Edits to a minibinder against a hemerythrin-like protein

The target was a hemerythrin-like domain-containing protein from Actinomycetes, possibly a single domain of a longer chain.

Target sequence: MHPSHPPSGRLAALGTQLIEIHHWLREELTRLRASLDSPDVGGAALSRELRAHCVGFCAALDRHHTGEDGGAFHVLAERVPELRPVLAELSADHRIVADLLRRVDALLAEAADGRSVRAELDGLAALLESHFTYEERKLVAALNRLAGDPVELLGVTPPGNGDILERTETA

Starting minibinder, 84 residues: QKKSRVSEIFDDKLELIDPDATDEEIIKIFEEILKELLELIFELFEEIKSGGGSEETRIELKSAISIYKRFEYFYRRFVKDAEQ

Predicted starting complex, target first:
């Protein structure tokens, strides 16, 4: 099982880029949760490949939220001060997600069984559905009025010049 | 295939959320998840209180409570925004 890569950035509006990275994260999480349903995963230690997939997903999600906190949220707070309370709430959400990701990392480091990891990822999927929906409703229109690099502002994969996979792993 | 009871609560319900779901549809699904998590928490607590709980029961209860608290926070913010 190869780790998935996040979608490449491009010259699409930043709000569209937000929706695309959220869609990719939802789909990756769905696939990861499905892989943890295997009858062979229950009380046994996770395979190296499945653990790498879990780690890769957690890193991608953290990169996206860190990119938002340090990039797009700063720009939005300056350009649209009315959004500052919403941005503060979204950054607080990111801290809750980060705490959950640290719990997943601990479970993976302890060679915990797949059911424990699956249960945490189920809760994460529900949290992210609420968080992504709220964020999209609040920010997409404002993001579409901005210009900027989605790699820098949203933590998405940089566009390649023909070899996207090698370029997307440099961040 | 054997899933945790927490995982069973989420499986069919998250599948029902699609790109075209209205806020009201999403809220209803989230409320059903919260209701089932709370029912599970009560059931596990009663097992422990009646002296039947195992270590697995206690671990499952702790997990269910943690998930419920985090999800309820996100749910309440979503509902508040949708009502405006």
């Amino acid at each position: 099982m190869h780790p998935s890569h996040p979608p490449s950035g491009r010259l699409a509006a930043l709000g569209t880029q937000l929706i695309e990275i959220h869609h990719w994260l939802r789909e990756e999480l769905t696939r990861l949760r499905a892989s943890l349903d295997s009858p062979d995963v229950g009380g046994a230690a996770l395979s190296r490949e499945l653990r790498a997939h879990c780690v890769g997903f957690c890193a991608a999600l953290d990169r996206h939220h860190t990119g938002e906190d340090g990039g797009a949220f700063h720009v939005l707070a300056e350009r649209v001060p009315e959004l500052r309370p919403v941005l503060a709430e979204l950054s607080a959400d990111h801290r809750i997600v980060a705490d959950l990701l640290r719990r997943v990392d601990a479970l993976l480091a302890e060679a915990a069984d797949g059911r424990s990891v699956r249960a945490e990822l189920d809760g994460l999927a529900a949290l992210l559905e609420s968080h992504f929906t709220y964020e999209e409703r609040k920010l997409v229109a404002a993001l579409n009025r901005l210009a900027g690099d989605p790699v820098e502002l949203l933590g998405v994969t940089p566009p390649g010049n023909g070899d996207i996979l090698e370029r997307t792993e440099t961040a | 295939q054997k899933k945790s009871r927490v995982s069973e609560i989420f499986d069919d319900k998250l599948e029902l959320i699609d790109p075209d779901a209205t806020d009201e549809e999403i809220i209803k699904i989230f409320e059903e998840i919260l209701k089932e998590l709370l029912e599970l928490i009560f059931e596990l607590f009663e097992e422990i209180k009646s002296g039947g709980g195992s270590e697995e029961t206690r671990i499952e209860l702790k997990s269910a409570i943690s998930i419920y608290k985090r999800f309820e926070y996100f749910y309440r913010r979503f509902v508040k925004d949708a009502e405006q």

The site lay on the target's helices. Its nonpolar residues included Ile96, Leu100, Ala126 and Leu127, with Ser130, His131 and Tyr134 nearby and charged residues such as Asp93, Glu120, Asp122 and Arg137 around them. The binder faced it with three helices and adjoining loops. All structures and binding effects described here were computed, not measured.

Variant 1. D23Y, compared with the starting design, was predicted to reduce affinity. Asp23, in the binder's second helix, had formed a salt bridge with target Arg137. Tyrosine only rested against that arginine, and binder Leu14 lost contact with target Ala125. An uncharged ring was probably a poor substitute for the charge pair, and the starting design remained the current lead.

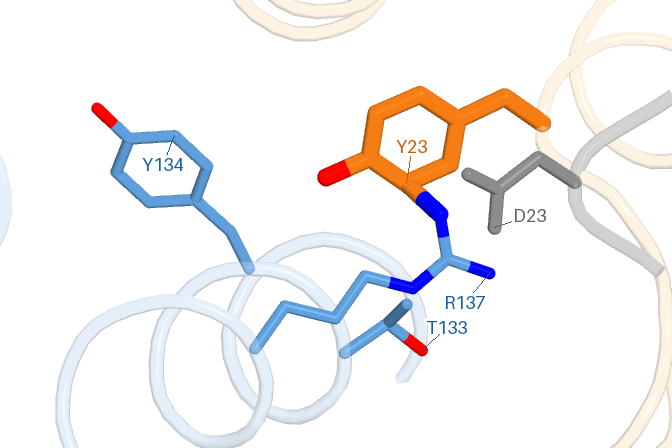
D23Y beside target Thr133, Tyr134 and Arg137, with the old side chain gray, the new one orange and target residues blue. Only one of the repeated predictions is pictured each time, with dashes for its possible hydrogen bonds; the text counts only contacts that most of the models share.

Variant 2. With Q1M and D18S together, modelled binding improved. At the binder's N-terminus, Gln1 had grazed target Pro39, whereas methionine lay against target Gly42 and Arg115. Loop position 18 made no lasting contact as either aspartate or serine. The flexible methionine may have added useful packing, but neither edit was tested alone. Both were carried into the new lead.

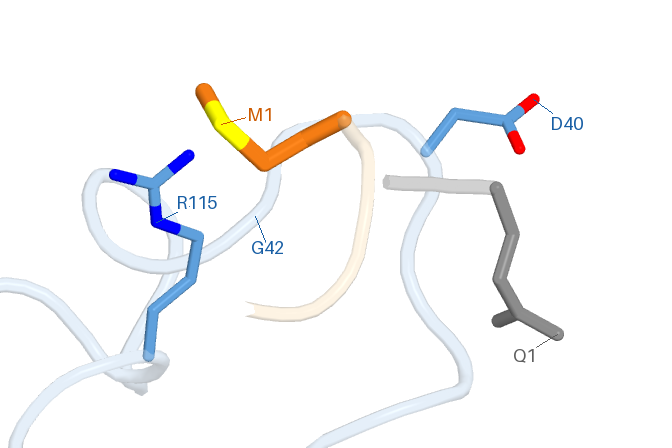
Q1M with target Asp40, Gly42 and Arg115, the old binder laid onto the new pose.

Variant 3. F10Y with F78R gave a large predicted loss of affinity. Phe10, in the binder's first helix, had covered target Asp122, Gly123 and Ala126, while Phe78, in the third, had lain against target Ser130 and Thr133. The variant could not be placed reliably on the target, so its contacts were unknown. Adding a hydroxyl or a charge to these packing surfaces could each have been costly. The pair was dropped.

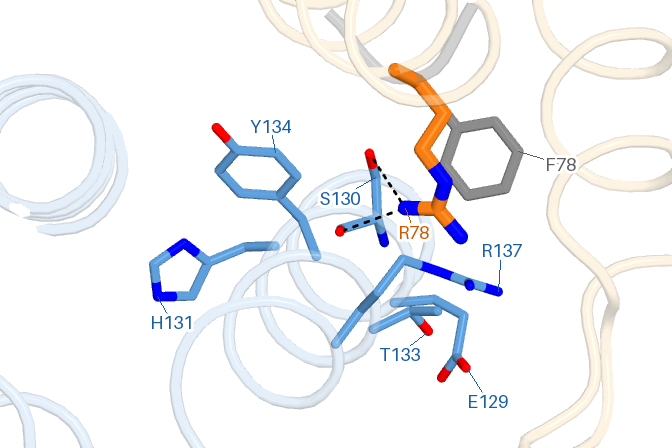
F78R near target Ser130, Thr133, Tyr134 and Arg137.

Variant 4. Y73D was predicted to bind more weakly than the current lead. Tyr73, in the binder's third helix, had packed against target Ile96. The short, charged aspartate made no steady contact, and binder Arg70 also left Ile96. New contacts elsewhere, including hydrogen bonds to target Arg118 and Arg137, apparently did not make up for uncovering this hydrophobic side chain. Tyr73 was retained.

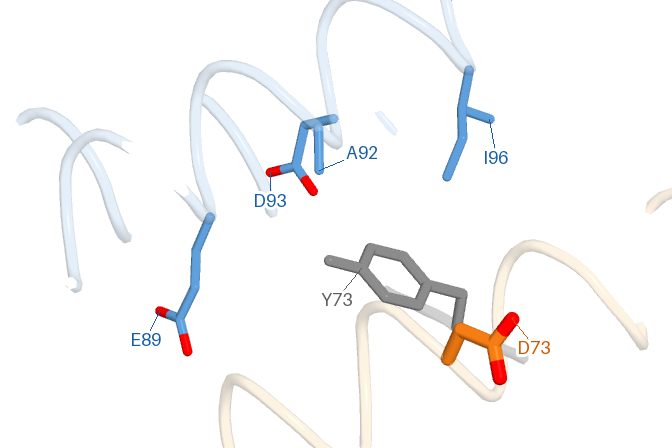
Y73D with target Glu89, Ala92, Asp93 and Ile96.

Variant 5. With F74Y, computed binding suffered badly. Phe74, in the binder's third helix, had nestled among target Asp93, Ile96, Leu127, Ser130 and His131, and its backbone had hydrogen-bonded to Ser130. No trustworthy bound arrangement emerged for the tyrosine variant. Since the only addition was a hydroxyl, the pocket may have lacked room or a suitable partner for that group. The edit was discarded.

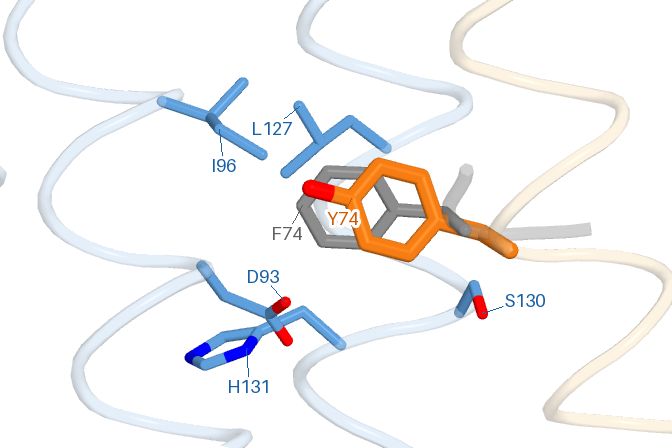
F74Y among target Asp93, Ile96, Leu127, Ser130 and His131.

Variant 6. For F71I, the prediction was a gain of affinity. Phe71, in the binder's third helix, had pressed on target Ala126, while isoleucine only brushed Gly123 and Ala126. Binder Phe30 now reached Ala126, and binder Asp11 no longer sat close to the like-charged target Asp37. The smaller hydrophobic side chain may have let its neighbours settle better. This variant became the current lead.

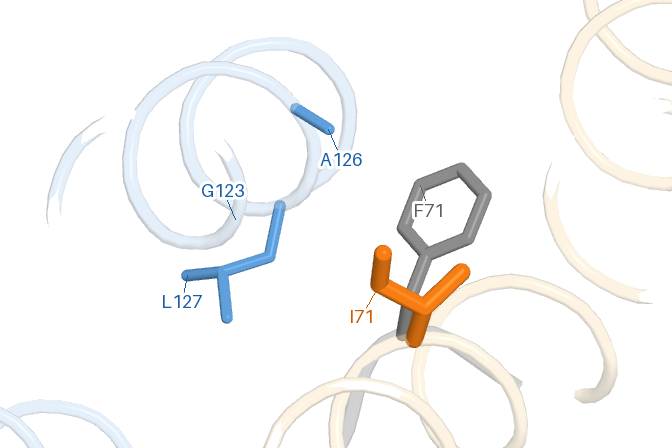
F71I beside target Gly123, Ala126 and Leu127.

Variant 7. D23Q and F74H together were predicted to reduce affinity sharply. Glutamine at binder position 23 touched target Arg137 but could not keep the salt bridge. Histidine at 74, smaller and more polar than phenylalanine, held on to target Leu127 and Ser130 but lost Asp93, Ile96 and His131. Either change could have contributed, and neither was kept.

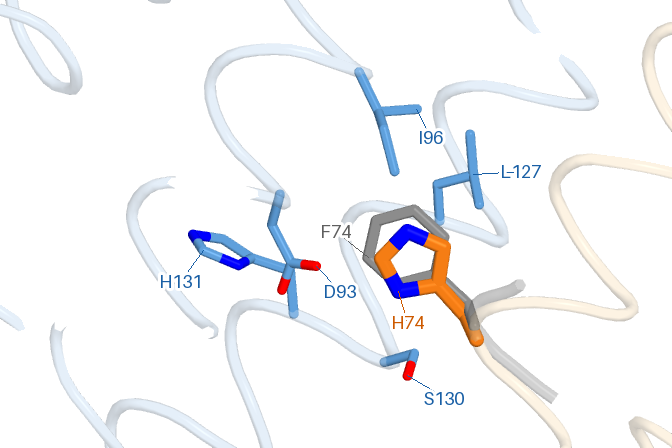
F74H among target Asp93, Ile96, Leu127, Ser130 and His131.

Variant 8. Under F10L, modelled binding fell steeply. Binder Phe10 had spanned target Asp122, Gly123 and Ala126, but leucine reached only Asp122. Nearby, binder Lys3 lost its salt bridge to target Asp37, and binder Val6 came off target Ala119. Glycine and alanine leave a shallow helix surface, which a broad, flat ring probably covered better than a branched chain. The lead was unchanged.

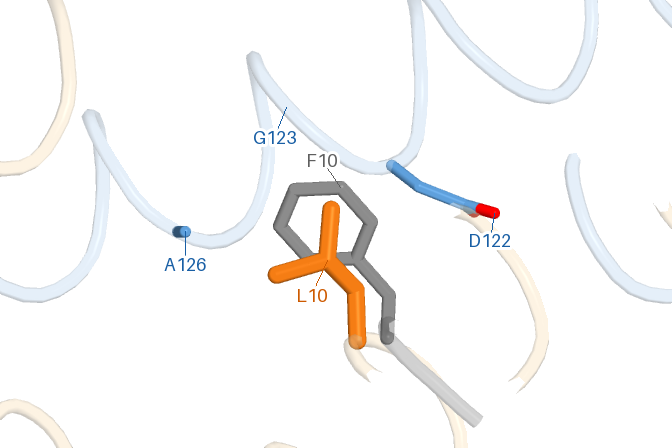
F10L against target Asp122, Gly123 and Ala126.

Variant 9. S7Q with R70Y produced a large computed loss of affinity. Ser7, in the binder's first helix, had hydrogen-bonded to target Asp122, whereas glutamine just grazed Asp37. Arg70, in the third helix, had laid its long side chain across target Ile96, Leu100 and Leu127 while pairing with Glu120. Tyrosine kept that packing and added Gly123 and Ala126, but lacked the salt bridge, and the binder shifted on the target. Wider packing seemingly did not offset the lost polar contacts, though the edits could not be judged separately. Both were set aside.

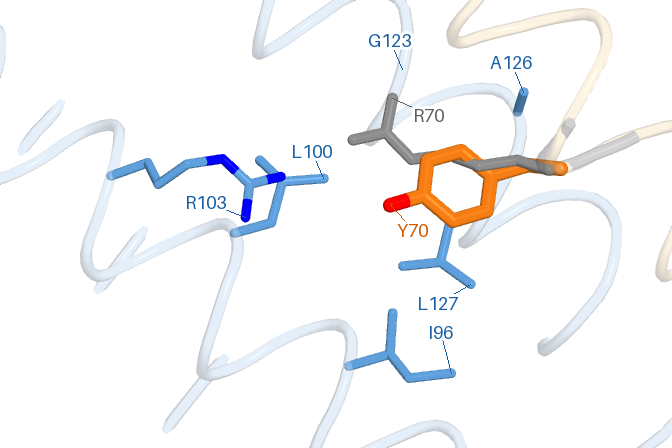
R70Y with target Ile96, Leu100, Gly123, Ala126 and Leu127, the old binder laid onto the new pose.

Variant 10. R77H, relative to the current lead, was predicted to weaken binding greatly. Arg77, in the binder's third helix, had made a salt bridge with target Asp93 and rested on Tyr134. Histidine lost both and touched Glu89 instead. Shorter and mostly neutral, it probably lacked the reach and charge for this spot. Arg77 stayed.

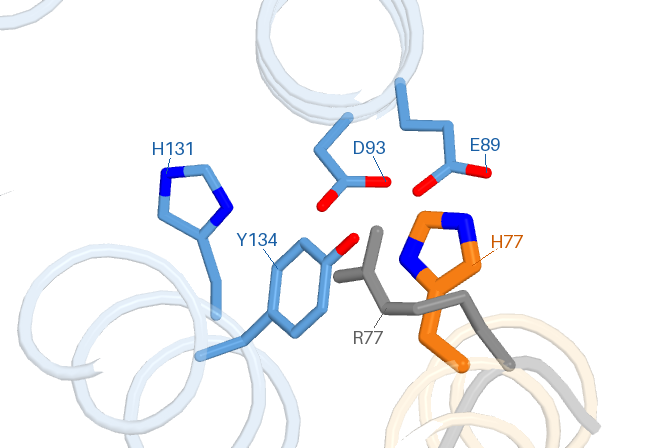
R77H with target Glu89, Asp93, His131 and Tyr134.

Variant 11. When K2R and S7R were combined, predicted binding suffered heavily. Binder position 2, in the N-terminal loop, only skimmed target Arg115 with either residue. Arg7 gave up serine's hydrogen bond to target Asp122 and paired with Asp37, but also pressed against the like-charged Arg118. Binder Lys3 lost its own bridge to Asp37, so the new charge pair merely replaced an old one. The contacts pointed toward position 7, without a single edit to confirm it. The pair was rejected.

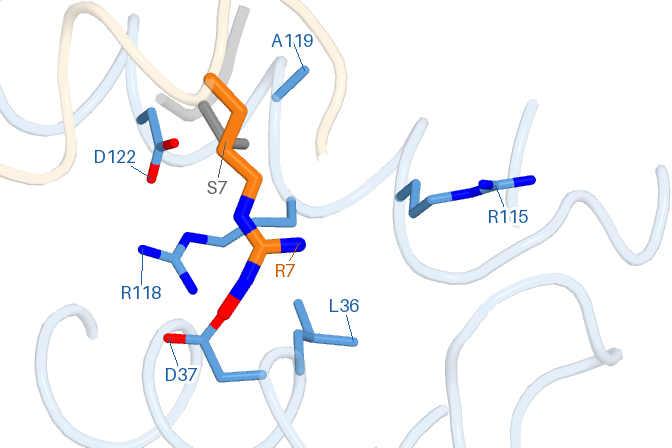
S7R with target Asp37, Arg118, Ala119 and Asp122.

Variant 12. For F74W, the modelled result was a large loss of affinity. Tryptophan still met target Asp93, Leu127 and His131, but missed Ile96 and Ser130, which phenylalanine had reached. Further along the helix, binder Asp81 lost its salt bridge to target Lys138 and neared the acidic Glu89. The larger ring appeared to fit the pocket poorly and disturb its surroundings. It was not carried forward.

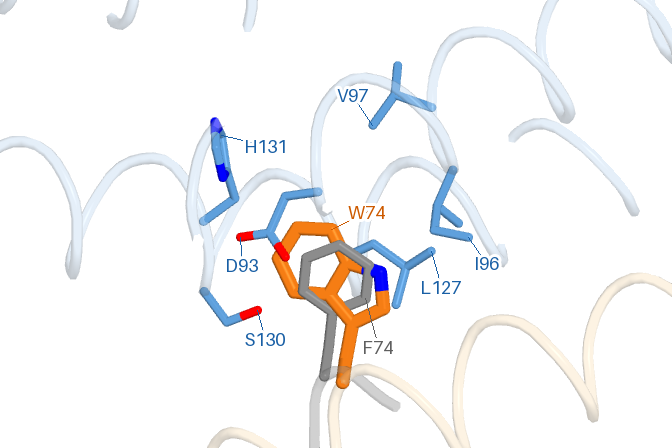
F74W among target Asp93, Ile96, Leu127, Ser130 and His131.

Variant 13. F74G was predicted to lower affinity far below that of the current lead. Glycine made a backbone hydrogen bond to target Ser130, but all of the ring's packing vanished, and binder Arg70 lost target Leu127. Binder Tyr73 gained a hydrogen bond to target Asp93, apparently too little to offset an empty pocket. Glycine may also have destabilized the helix. Phe74 was retained.

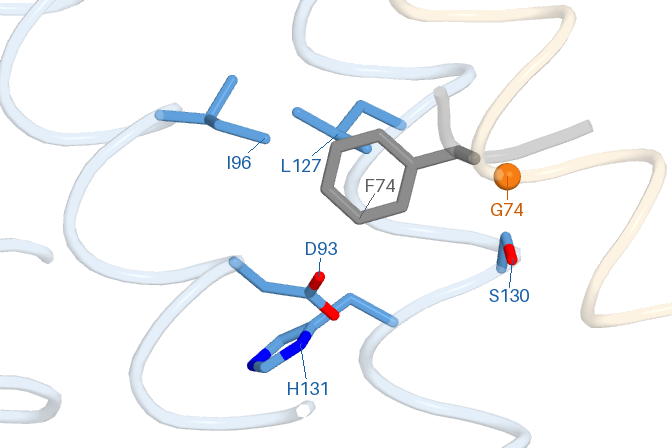
F74G among target Asp93, Ile96, Leu127, Ser130 and His131.

Variant 14. With M1F and I17P, computed binding worsened. Binder Met1, which in the current lead only grazed target Pro39, became a phenylalanine resting on Gly42. Binder Ile17 had packed against target Glu129, and proline made no persistent contact. Proline also restricts the backbone and may have reshaped this loop, but the loss could not be assigned to one edit. Neither was adopted.

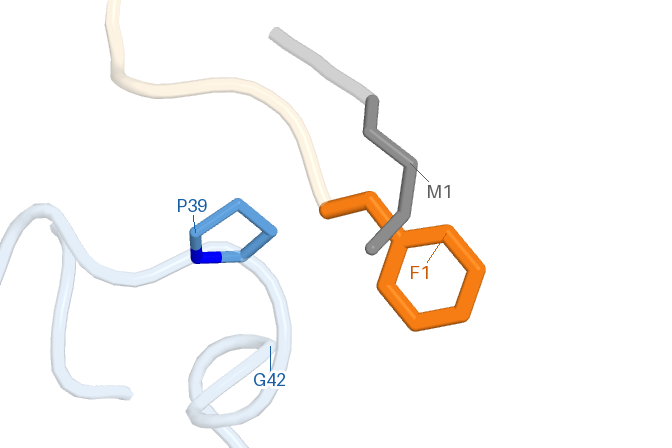
M1F near target Pro39 and Gly42.

Variant 15. D23R with I71V gave a large predicted drop in affinity. At binder position 23, the salt bridge became a contact between two positive charges, Arg23 and target Arg137. Val71, like isoleucine, touched the target only lightly, now at Ala126 and Leu127, and binder Arg70 lost target Ile96. Repulsion was a plausible cause, consistent with the earlier losses when Asp23 was replaced, but valine's share remained unknown. The lead stood.

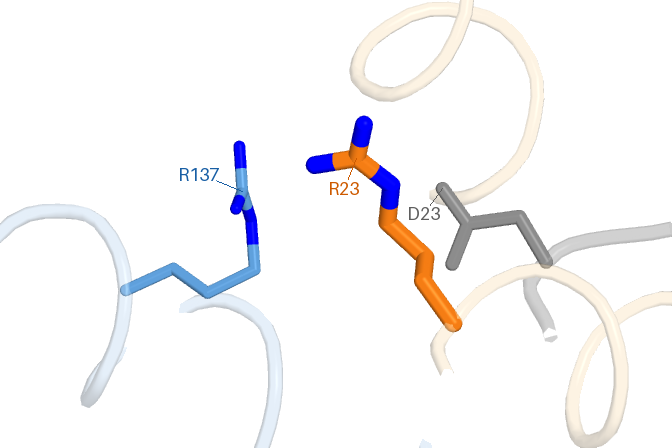
D23R beside target Arg137.

Variant 16. E55K and K80R, compared with the current lead, were predicted to enhance affinity. Both lay in the binder's third helix, and neither original residue had a steady target contact. Lys55 likewise had none, but Arg80 formed a salt bridge with target Glu89 and a hydrogen bond to Tyr134. Arginine's long reach and broad guanidinium group likely suited these partners, although the charge reversal at 55 could also have mattered. Both edits entered the new lead.

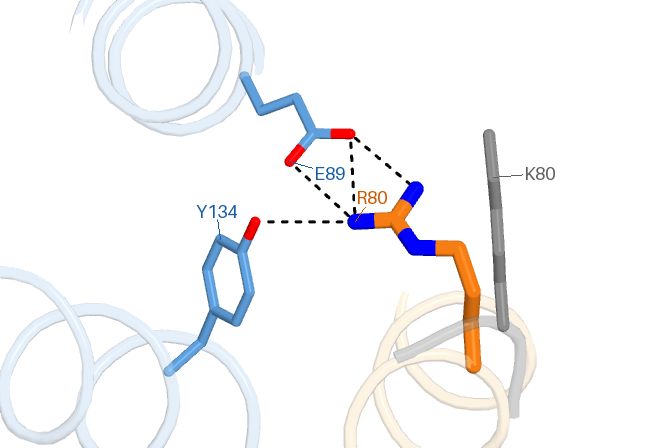
K80R with target Glu89 and Tyr134.

Variant 17. With S7N and D81A, modelled binding declined. Binder Asn7 lay against target Arg118 in place of serine's hydrogen bond to Asp122. Near the end of the binder's third helix, Ala81 still touched target Tyr134 but lacked aspartate's salt bridges to Arg137 and Lys138. Binder Arg80 also lost its hydrogen bond to Tyr134. Both edits removed polar contacts, so either could have been responsible, and both were dropped.

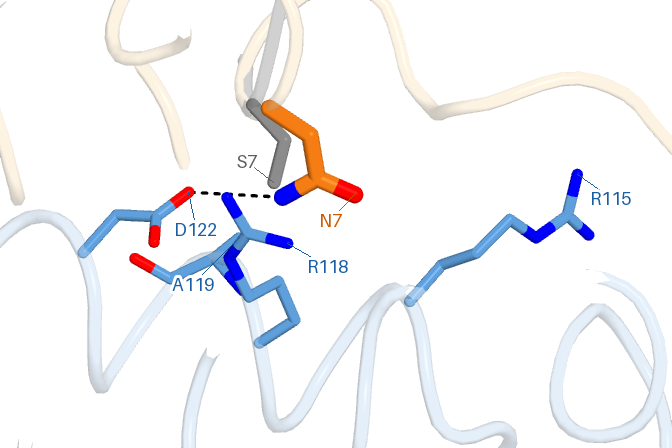
S7N with target Arg115, Arg118, Ala119 and Asp122.

The best design overall was variant 16, carrying Q1M, D18S, E55K, F71I and K80R. It was predicted to bind far better than the starting design, with a confidently modelled interface.

Final sequence: MKKSRVSEIFDDKLELISPDATDEEIIKIFEEILKELLELIFELFEEIKSGGGSKETRIELKSAISIYKRIEYFYRRFVRDAEQ

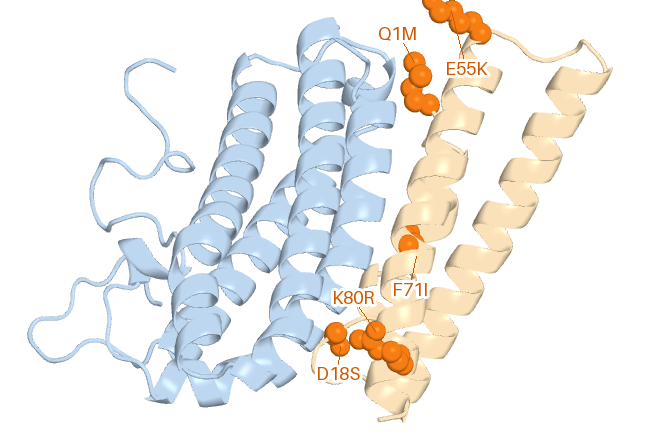
The final complex, with the target pale blue, the binder pale orange and side chains that differ from the start as orange spheres.

Against this target, the predictions favored a closely fitted hydrophobic centre. Binder position 74 needed phenylalanine in the pocket around target Ile96, Leu127 and His131, where tyrosine, tryptophan and glycine each fared far worse. Phenylalanine also suited position 10, over target Asp122 and Gly123, and tyrosine suited 73, against target Ile96. At 71, isoleucine was preferred to the bulkier phenylalanine.

Around that centre, the predictions favored complementary charges. Single edits supported binder Asp23 opposite target Arg137 and binder Arg77 opposite target Asp93. The evidence was less direct, coming from paired edits, for binder Arg70 with target Glu120, Arg80 with Glu89 and Tyr134, Asp81 with Arg137 and Lys138, and a small hydrogen-bonding Ser7 with Asp122. The changes to avoid were reshaping the ring at 74, stripping cover from target Ile96, trading salt bridges for packing alone and, more tentatively, placing arginine against target Arg118 or Arg137.